# A minibinder for a histidine and its neighbours on a Dabb protein

A histidine sat in a loop between two helical stretches of our target, a Dabb family protein from a Planctomycetota bacterium. Around it lay prolines, aliphatic side chains and several charges. Every structure and binding outcome you will meet here came from computation, and none from measurement.

Our target, possibly one domain of the protein: MSLEPFHHIVLFRVREGITLERVRRAREALAALVETLPGVRDFTVTENIAKEHDGYKLALISSFEDKRAYDIFARHPESMAVLEEFMSEVAEDHLVVQGSGS

Our 81-residue starting binder: MEELKERVLDLFDEVWPEYRKLQKEDDEATEEDWEEFKKKYKEAMRLVIEDTEESIKKAWKIYKEMYDEAEERLEEVRKRQ

The predicted pose of the binder on its target:
């Protein structure tokens, strides 16, 4: 049983023409989902303001108490629904970073 | 214990979609009903994460009751349509 925080980060290349309103709706859906999840330490969708971002303009940055809390999030039906909708509508592609550590 | 946990996870997968159906179909359901559902669902999830024999049995009871209630209410709602 891991006692280390578990980090889950997704970088998204955003499709042409995606509005700030669409991004805001996705953030609101994720915030509502997080209210139903135990063990979330941080869960944020943020704009990538780095000068060199290679098209990855948006990031999901999250951390969980441990891997078990992440596993529940990953299995949650609404997590899959919200993220798949977001991926299909907003993201051209994505890159996942995961790891344990404080 | 492993068999019971698998059944609990199956219910975990099924309970949320059932309540989403109620949220869309039941014109008598309130936001308070939805908030109470989310609270119970989260409580049971914490018990699954705890992962002891006793906590898994409690999670099973919570999810089973939630699922059975949702199925009953959906049947009632659909009779009205």
């Amino acid at each position: 049983m891991s006692l280390e925080p578990f980090h889950h980060i997704v970088l998204f290349r955003v499709r042409e023409g995606i509005t700030l309103e669409r991004v805001r709706r996705a953030r609101e859906a994720l915030a509502a989902l997080v209210e139903t999840l135990p063990g979330v330490r941080d869960f944020t969708v943020t704009e990538n303001i780095a000068k060199e971002h290679d098209g990855y303009k948006l990031a999901l940055i999250s951390s969980f108490e441990d891997k078990r809390a992440y596993d529940i999030f990953a299995r949650h039906p609404e997590s899959m629904a919200v993220l798949e909708e977001f991926m299909s509508e907003v993201a051209e592609d994505h890159l996942v970073v995961q790891g344990s550590g404080s | 214990m492993e068999e019971l946990k698998e059944r609990v996870l199956d219910l975990f997968d099924e309970v949320w979609p059932e309540y989403r159906k109620l949220q869309k179909e039941d014109d008598e359901a309130t936001e308070e009903d939805w908030e109470e559902f989310k609270k119970k669902y989260k409580e049971a999830m914490r018990l699954v994460i705890e992962d002891t024999e006793e906590s898994i049995k409690k999670a099973w009871k919570i999810y089973k009751e939630m699922y059975d209630e949702a199925e009953e209410r959906l049947e009632e709602v659909r009779k009205r349509q």

Binder helices 1 and 2 faced that histidine, target His76, and the nearby target Pro38. A script chose pairs of binder changes, and each mutant was compared with the reference, the best design up to then.

## 1. Binder Pro17 and Tyr41

We began with p.Pro17Asn and p.Tyr41Ser. The proline had no steady contact, while the tyrosine rested against target His76. Predicted affinity fell, and we kept the start. No reliable pose emerged, perhaps because serine was too short to reach the histidine.

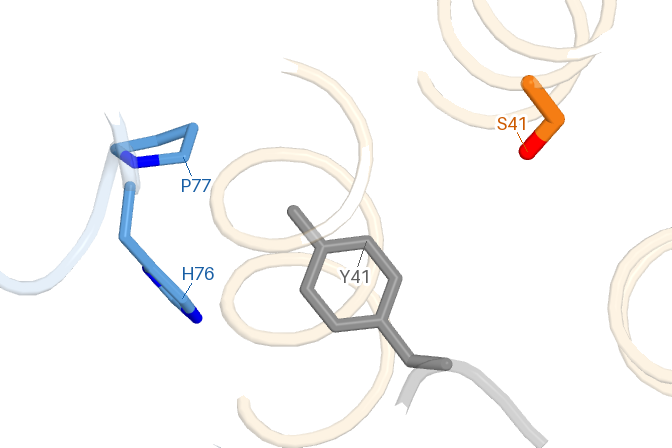
Here p.Tyr41Ser is overlaid on the reference pose near target His76 and Pro77, with the old side chain gray, the new orange and the target blue. Each close-up shows one of several predicted models, with close polar atoms joined by dashes; the description keeps to bonds found in a majority of the models.

## 2. Binder Arg46 and Ile49

Next came p.Arg46Leu and p.Ile49Lys. Both old residues touched target Pro38; the arginine also paired with target Glu65, and the isoleucine met target Arg68, Ala69 and Ile72. This mutant was expected to be a weaker binder, and its placement was uncertain. Losing a salt bridge or putting positive charge beside target Arg68 could explain that.

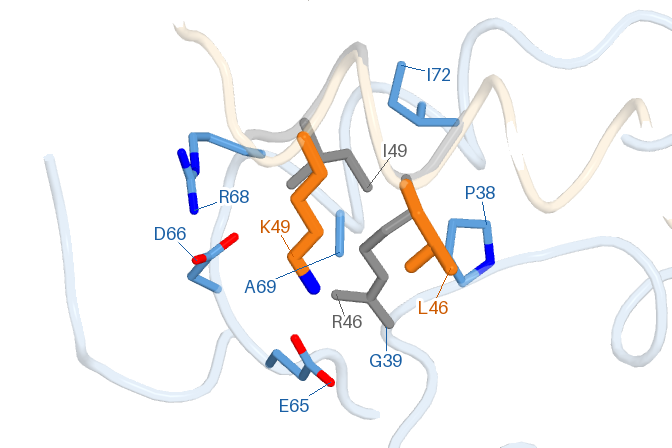
Overlaid on the reference pose, p.Arg46Leu and p.Ile49Lys appear with target Pro38, Glu65 and Arg68.

## 3. Binder Phe12 and Tyr41

With p.Phe12Tyr and p.Tyr41Leu, we altered two rings that touched target His76, the first also contacting target Ile72. Predicted affinity dropped, leaving no trustworthy complex. The added hydroxyl may have crowded the site, or leucine may have covered the histidine poorly.

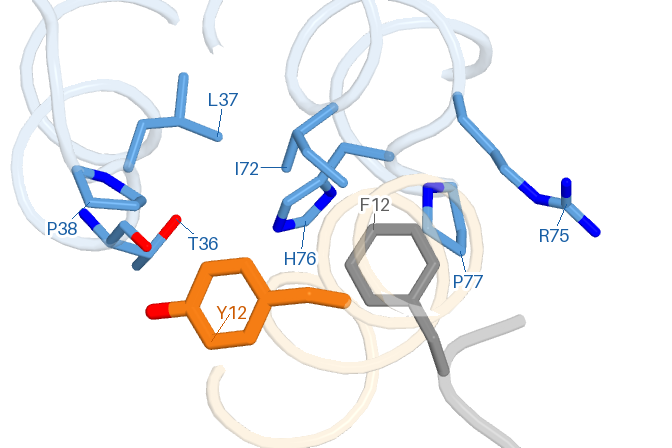
On the reference pose, p.Phe12Tyr is drawn beside target Ile72 and His76.

## 4. Binder Asp10 and Lys38

Here p.Asp10Ala replaced a residue without steady contacts, and p.Lys38Arg a lysine that paired with target Glu35 and touched target Thr36. A weaker binder was predicted, with no dependable pose. Arginine preserved the charge, so its shape may have mattered, or else the lost aspartate.

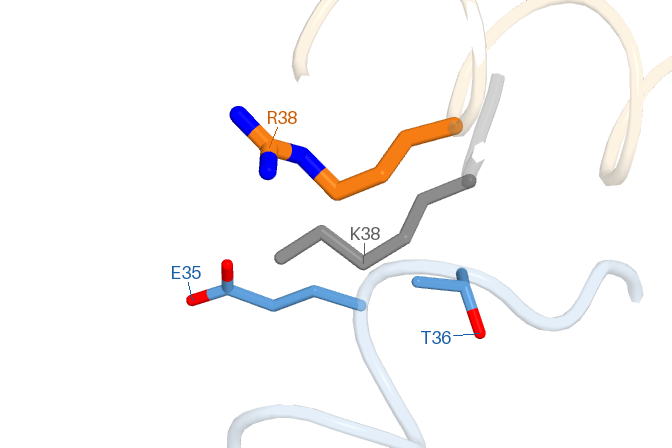
Target Glu35 and Thr36 accompany p.Lys38Arg.

## 5. Binder Pro17 and Lys42

This mutant combined p.Pro17Val, off the contact surface, with p.Lys42Ala. The lysine had lain along target Thr36, Leu37 and Pro38 and hydrogen-bonded to the backbone of target Glu35. Predicted affinity fell, and the binder could not be placed confidently. Alanine probably lacked the reach for those contacts.

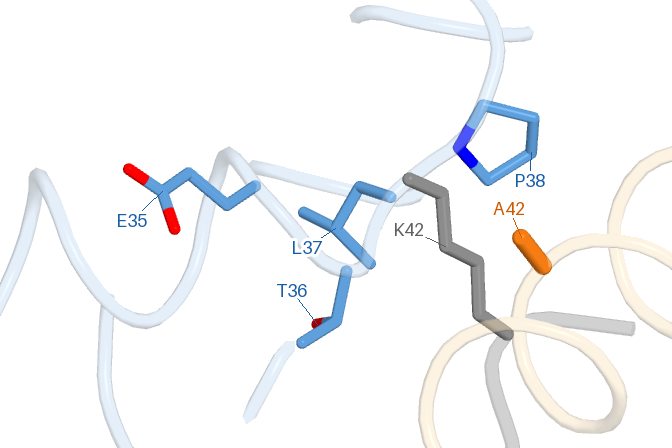
We see p.Lys42Ala beside target Glu35 through Pro38.

## 6. Binder Lys38 and Ile49

Then came p.Lys38Asn, at the salt bridge to target Glu35, and p.Ile49Ala, between target Pro38 and Ile72. We got a weaker predicted binder whose position was unresolved. Lost charge and lost hydrophobic bulk were both plausible causes.

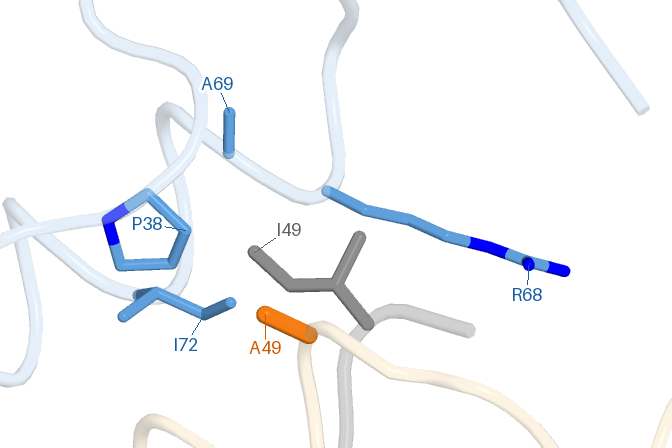
Target Pro38, Arg68, Ala69 and Ile72 surround p.Ile49Ala.

## 7. Binder Phe12 and Tyr41

The changes p.Phe12Val and p.Tyr41Asn revisited the rings against target His76. Again predicted affinity declined, without a convincing pose. Two smaller side chains presumably left the histidine poorly covered.

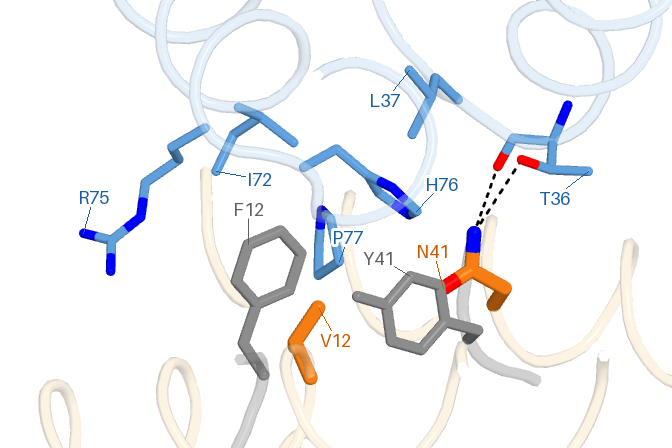
Both p.Phe12Val and p.Tyr41Asn appear near target Ile72 and His76.

## 8. Binder Arg20 and Lys38

Now take p.Arg20Gly and p.Lys38Glu, whose old residues paired with target Glu78 and Glu35, respectively. The mutant was expected to bind more weakly, and no arrangement was credible. It had surrendered both positive partners and probably set acid against acid; glycine may also have loosened helix 1.

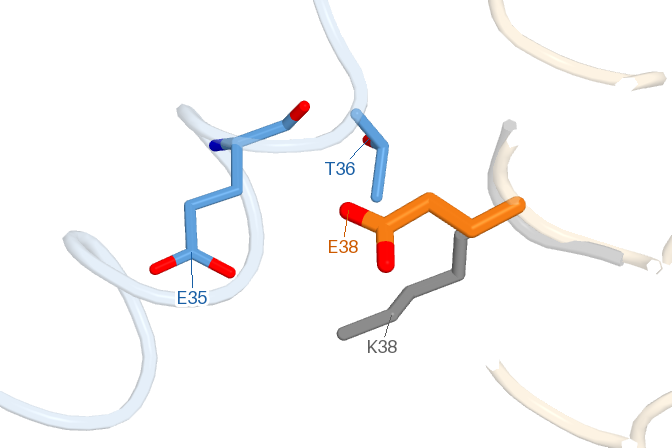
Laid onto the reference pose, p.Lys38Glu is shown with target Glu35 and Thr36.

## 9. Binder Arg20 and Met45

In p.Arg20Trp and p.Met45Lys, we replaced the partner of target Glu78 and a methionine touching target Pro38 and Ile72. Predicted affinity went down, and the pose became doubtful. Tryptophan could form no salt bridge, and lysine may have carried charge into a greasy patch.

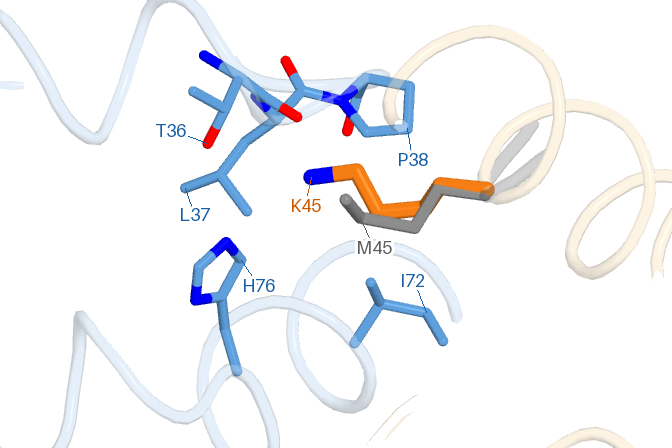
The reference pose holds p.Met45Lys, drawn with target Pro38 and Ile72.

## 10. Binder Leu9 and Phe12

The pair p.Leu9Ser and p.Phe12Leu altered a leucine against target Arg75 and the ring against target Ile72 and His76. The prediction was a weaker binder with no secure placement. Reduced hydrophobic surface on helix 1 was a likely reason.

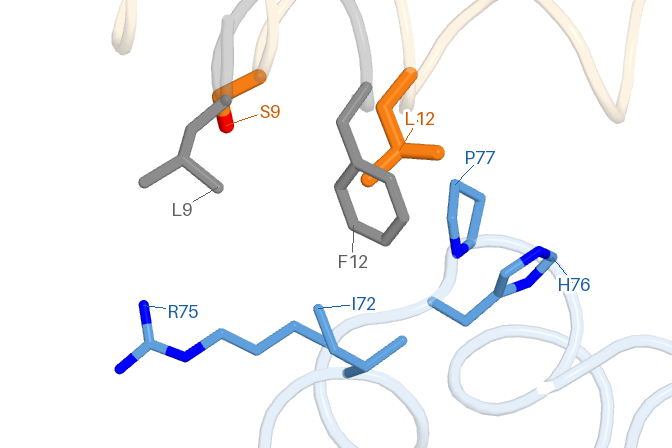
Target Ile72, Arg75 and His76 are drawn with p.Leu9Ser and p.Phe12Leu.

## 11. Binder Met45 and Ile49

Both p.Met45Leu and p.Ile49Leu affected residues touching target Pro38 and Ile72. Predicted affinity stayed about level, so the start remained our reference. Leu45 added target Leu37, while Leu49 lacked the isoleucine's contact with target Ala69 and its backbone hydrogen bond to target Arg68. Similar hydrophobic bulk apparently sufficed.

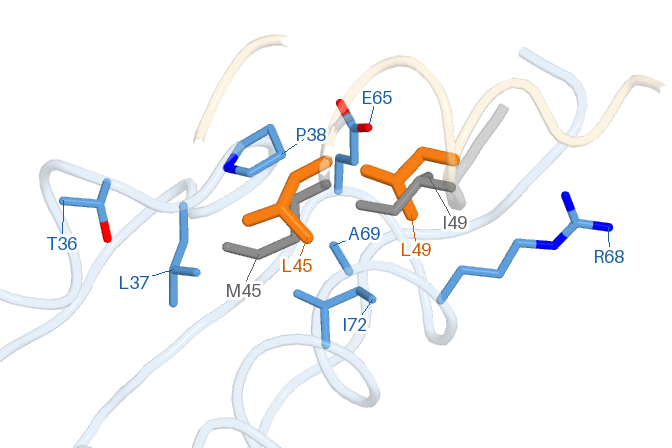
We see p.Met45Leu and p.Ile49Leu near target Leu37, Pro38 and Ile72.

## 12. Binder Lys61 and Tyr67

Over in helix 3, p.Lys61Arg and p.Tyr67Phe replaced residues with no steady target contact. Predicted affinity rose sharply, and this mutant became the reference.

Neither new residue held onto the target, but contacts shifted elsewhere. Binder Phe12 gained target Leu37, and binder Trp34 and Phe37 gained target Thr36. Binder Leu9 lost its packing with target Arg75, Tyr41 its packing with target His76, and Ile49 its backbone hydrogen bond. The bundle may have settled differently, though contacts alone did not explain the gain.

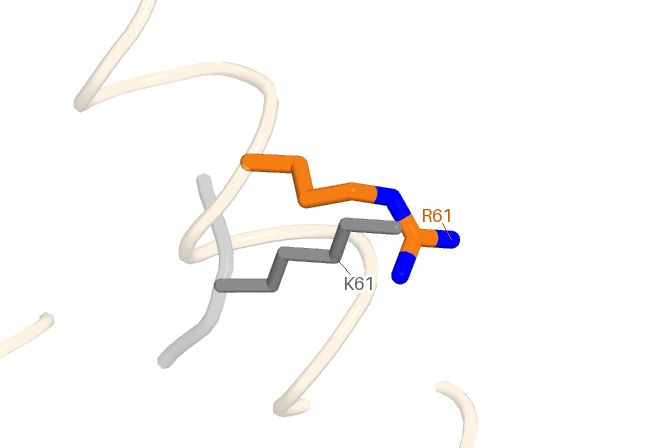
This view of p.Lys61Arg has no target residue close enough to draw.

## 13. Binder Pro17 and Ile49

We then tried p.Pro17Ile and p.Ile49Leu. The proline still lacked steady contacts, and the isoleucine now touched only target Ile72. This mutant was expected to be a stronger binder, and we carried both changes forward.

Leu49 met target Pro38 and Arg68, restoring the backbone hydrogen bond to the latter, while Ile17 made no steady contact. Binder Phe37 left target Thr36, and binder Lys38 stopped packing against target Glu35. Leucine may have fitted this reference better. Removing proline might also have steadied helix 1, although earlier mutants lacking it had fared worse alongside interface changes.

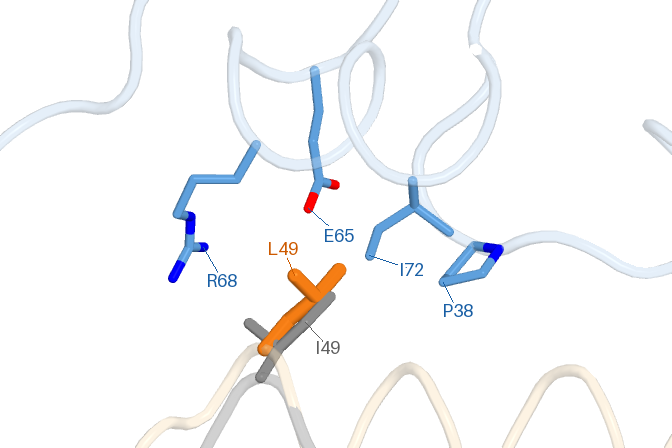
Target Pro38, Glu65, Arg68 and Ile72 frame p.Ile49Leu.

## 14. Binder Lys5 and Asp13

Here p.Lys5Phe replaced a lysine without steady contacts, and p.Asp13Asn an aspartate that paired with target Arg75 and touched target Pro77. Predicted affinity fell steeply.

Phe5 reached target Arg68, Asp71 and Ile72. Asn13 traded the salt bridge for a hydrogen bond to the backbone of target Arg75, which now paired with binder Glu6. Binder Phe12 lost target Leu37, Ile72 and His76, suggesting that the new contacts came at the expense of central ones.

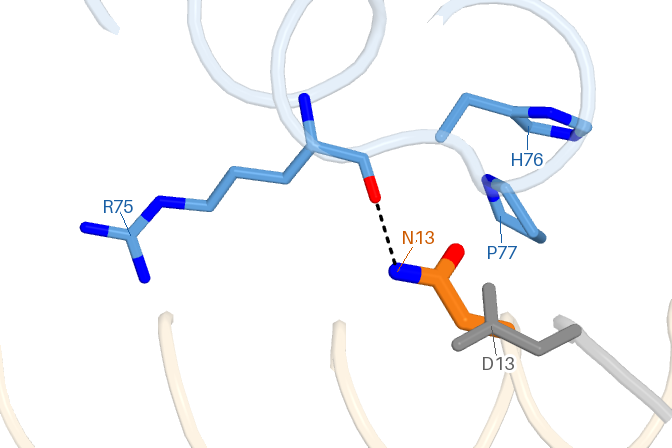
We see p.Asp13Asn with target Arg75, His76 and Pro77.

## 15. Binder Asp13 and Asp51

This time p.Asp13Asn, at the salt bridge to target Arg75, came with p.Asp51Phe, in a loop without steady target contact. A much weaker binder was predicted, with no reliable pose. Two large losses sharing Asn13 pointed toward the missing charge, without isolating it.

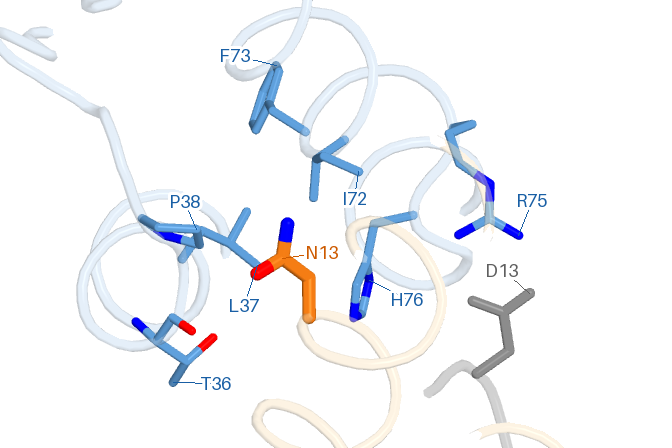
Overlaid on the reference pose, p.Asp13Asn appears with target Arg75 and His76.

## 16. Binder Lys5 and Leu9

We paired p.Lys5Phe, outside the steady interface, with p.Leu9Val, where leucine only grazed target Ile72 and Arg75. Predicted affinity dropped heavily.

Phe5 met target Arg68 and Ile72, and Val9 met target Arg75. Other contacts formed, including a salt bridge from binder Asp10 to target Arg75, but binder Tyr41 lost target Thr36 and binder Arg46 lost target Pro38. In both its mutants, Phe5 may have pulled the binder out of position.

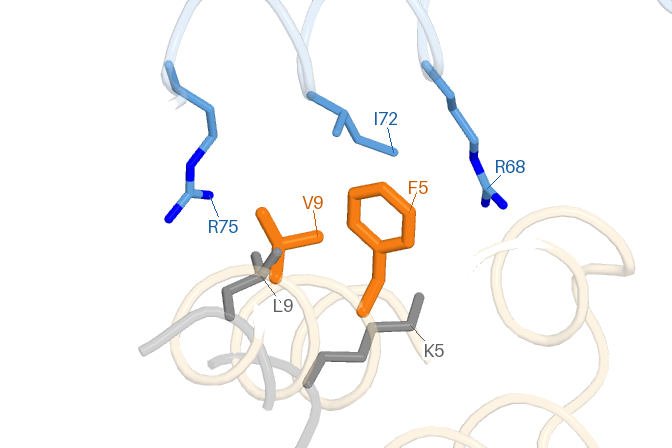
Target Arg68, Ile72 and Arg75 are shown with p.Lys5Phe and p.Leu9Val.

## 17. Binder Tyr41 and Lys42

Consider p.Tyr41Glu and p.Lys42Met. The tyrosine now hydrogen-bonded to target His76 and touched target Thr36; the lysine lay along target Thr36 through Pro38. The mutant was expected to be a far weaker binder, and its pose was unsettled. Losing the ring or the amine could have been responsible, especially with acidic target Glu35 nearby.

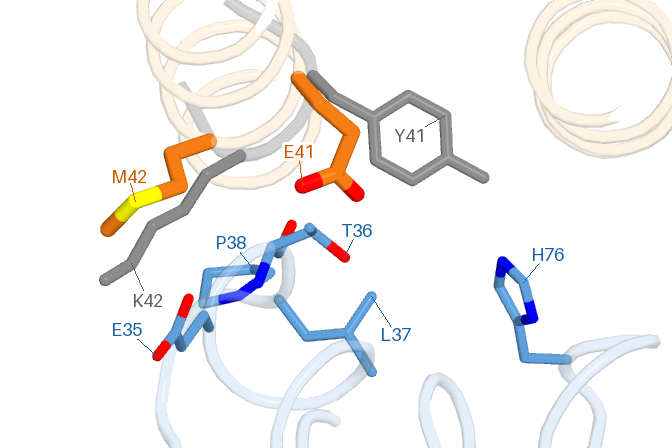
On the reference pose, p.Tyr41Glu and p.Lys42Met appear with target Thr36, Pro38 and His76.

## 18. Binder Tyr41 and Leu49

With p.Tyr41Phe and p.Leu49Phe, we changed the hydrogen-bond partner of target His76 and the leucine against target Pro38 and Arg68. Predicted affinity plunged, and no confident complex formed. The missing hydroxyl, an oversized ring at 49, or both may have been the cause.

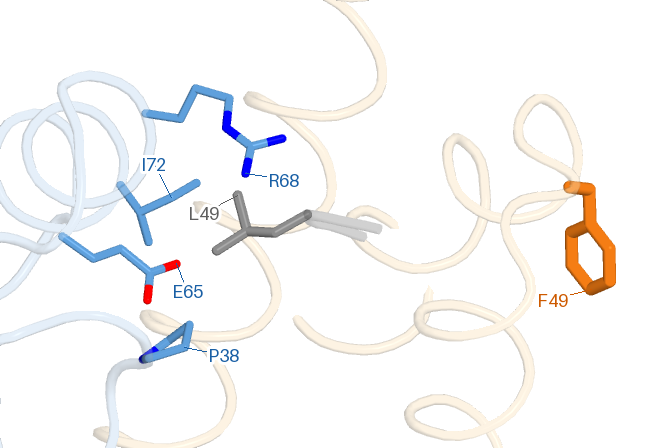
Target Pro38, Glu65, Arg68 and Ile72 surround p.Leu49Phe.

## What this target wants

Our best design was mutant 13, carrying p.Pro17Ile, p.Ile49Leu, p.Lys61Arg and p.Tyr67Phe. It was expected to be a far stronger binder than the start, with a confidently modelled interface.

Its sequence: MEELKERVLDLFDEVWIEYRKLQKEDDEATEEDWEEFKKKYKEAMRLVLEDTEESIKKAWRIYKEMFDEAEERLEEVRKRQ

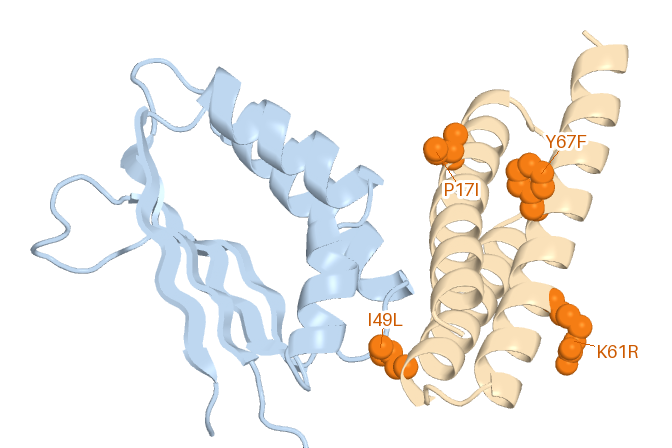
The final complex has the target pale blue, the binder pale orange and the changed side chains as orange spheres.

Because changes came in pairs, individual preferences remained inferences. The predictions favored aromatic binder residues around target His76: Phe12, Tyr41 with its hydroxyl, and Trp16, which was never varied. Beside target Pro38, they favored medium-sized hydrophobics, Met45 and Leu49, with binder Lys42 lying alongside.

At the rim, they favored complementary charges: binder Asp13, Arg20, Lys38 and Arg46 against target Arg75, Glu78, Glu35 and Glu65, respectively. Away from the interface, they favored keeping binder Ile17, Arg61 and Phe67.

They argued against shrinking the central rings, removing or reversing rim charges, putting lysine at binder position 45 or 49, and placing phenylalanine at 5 or 49.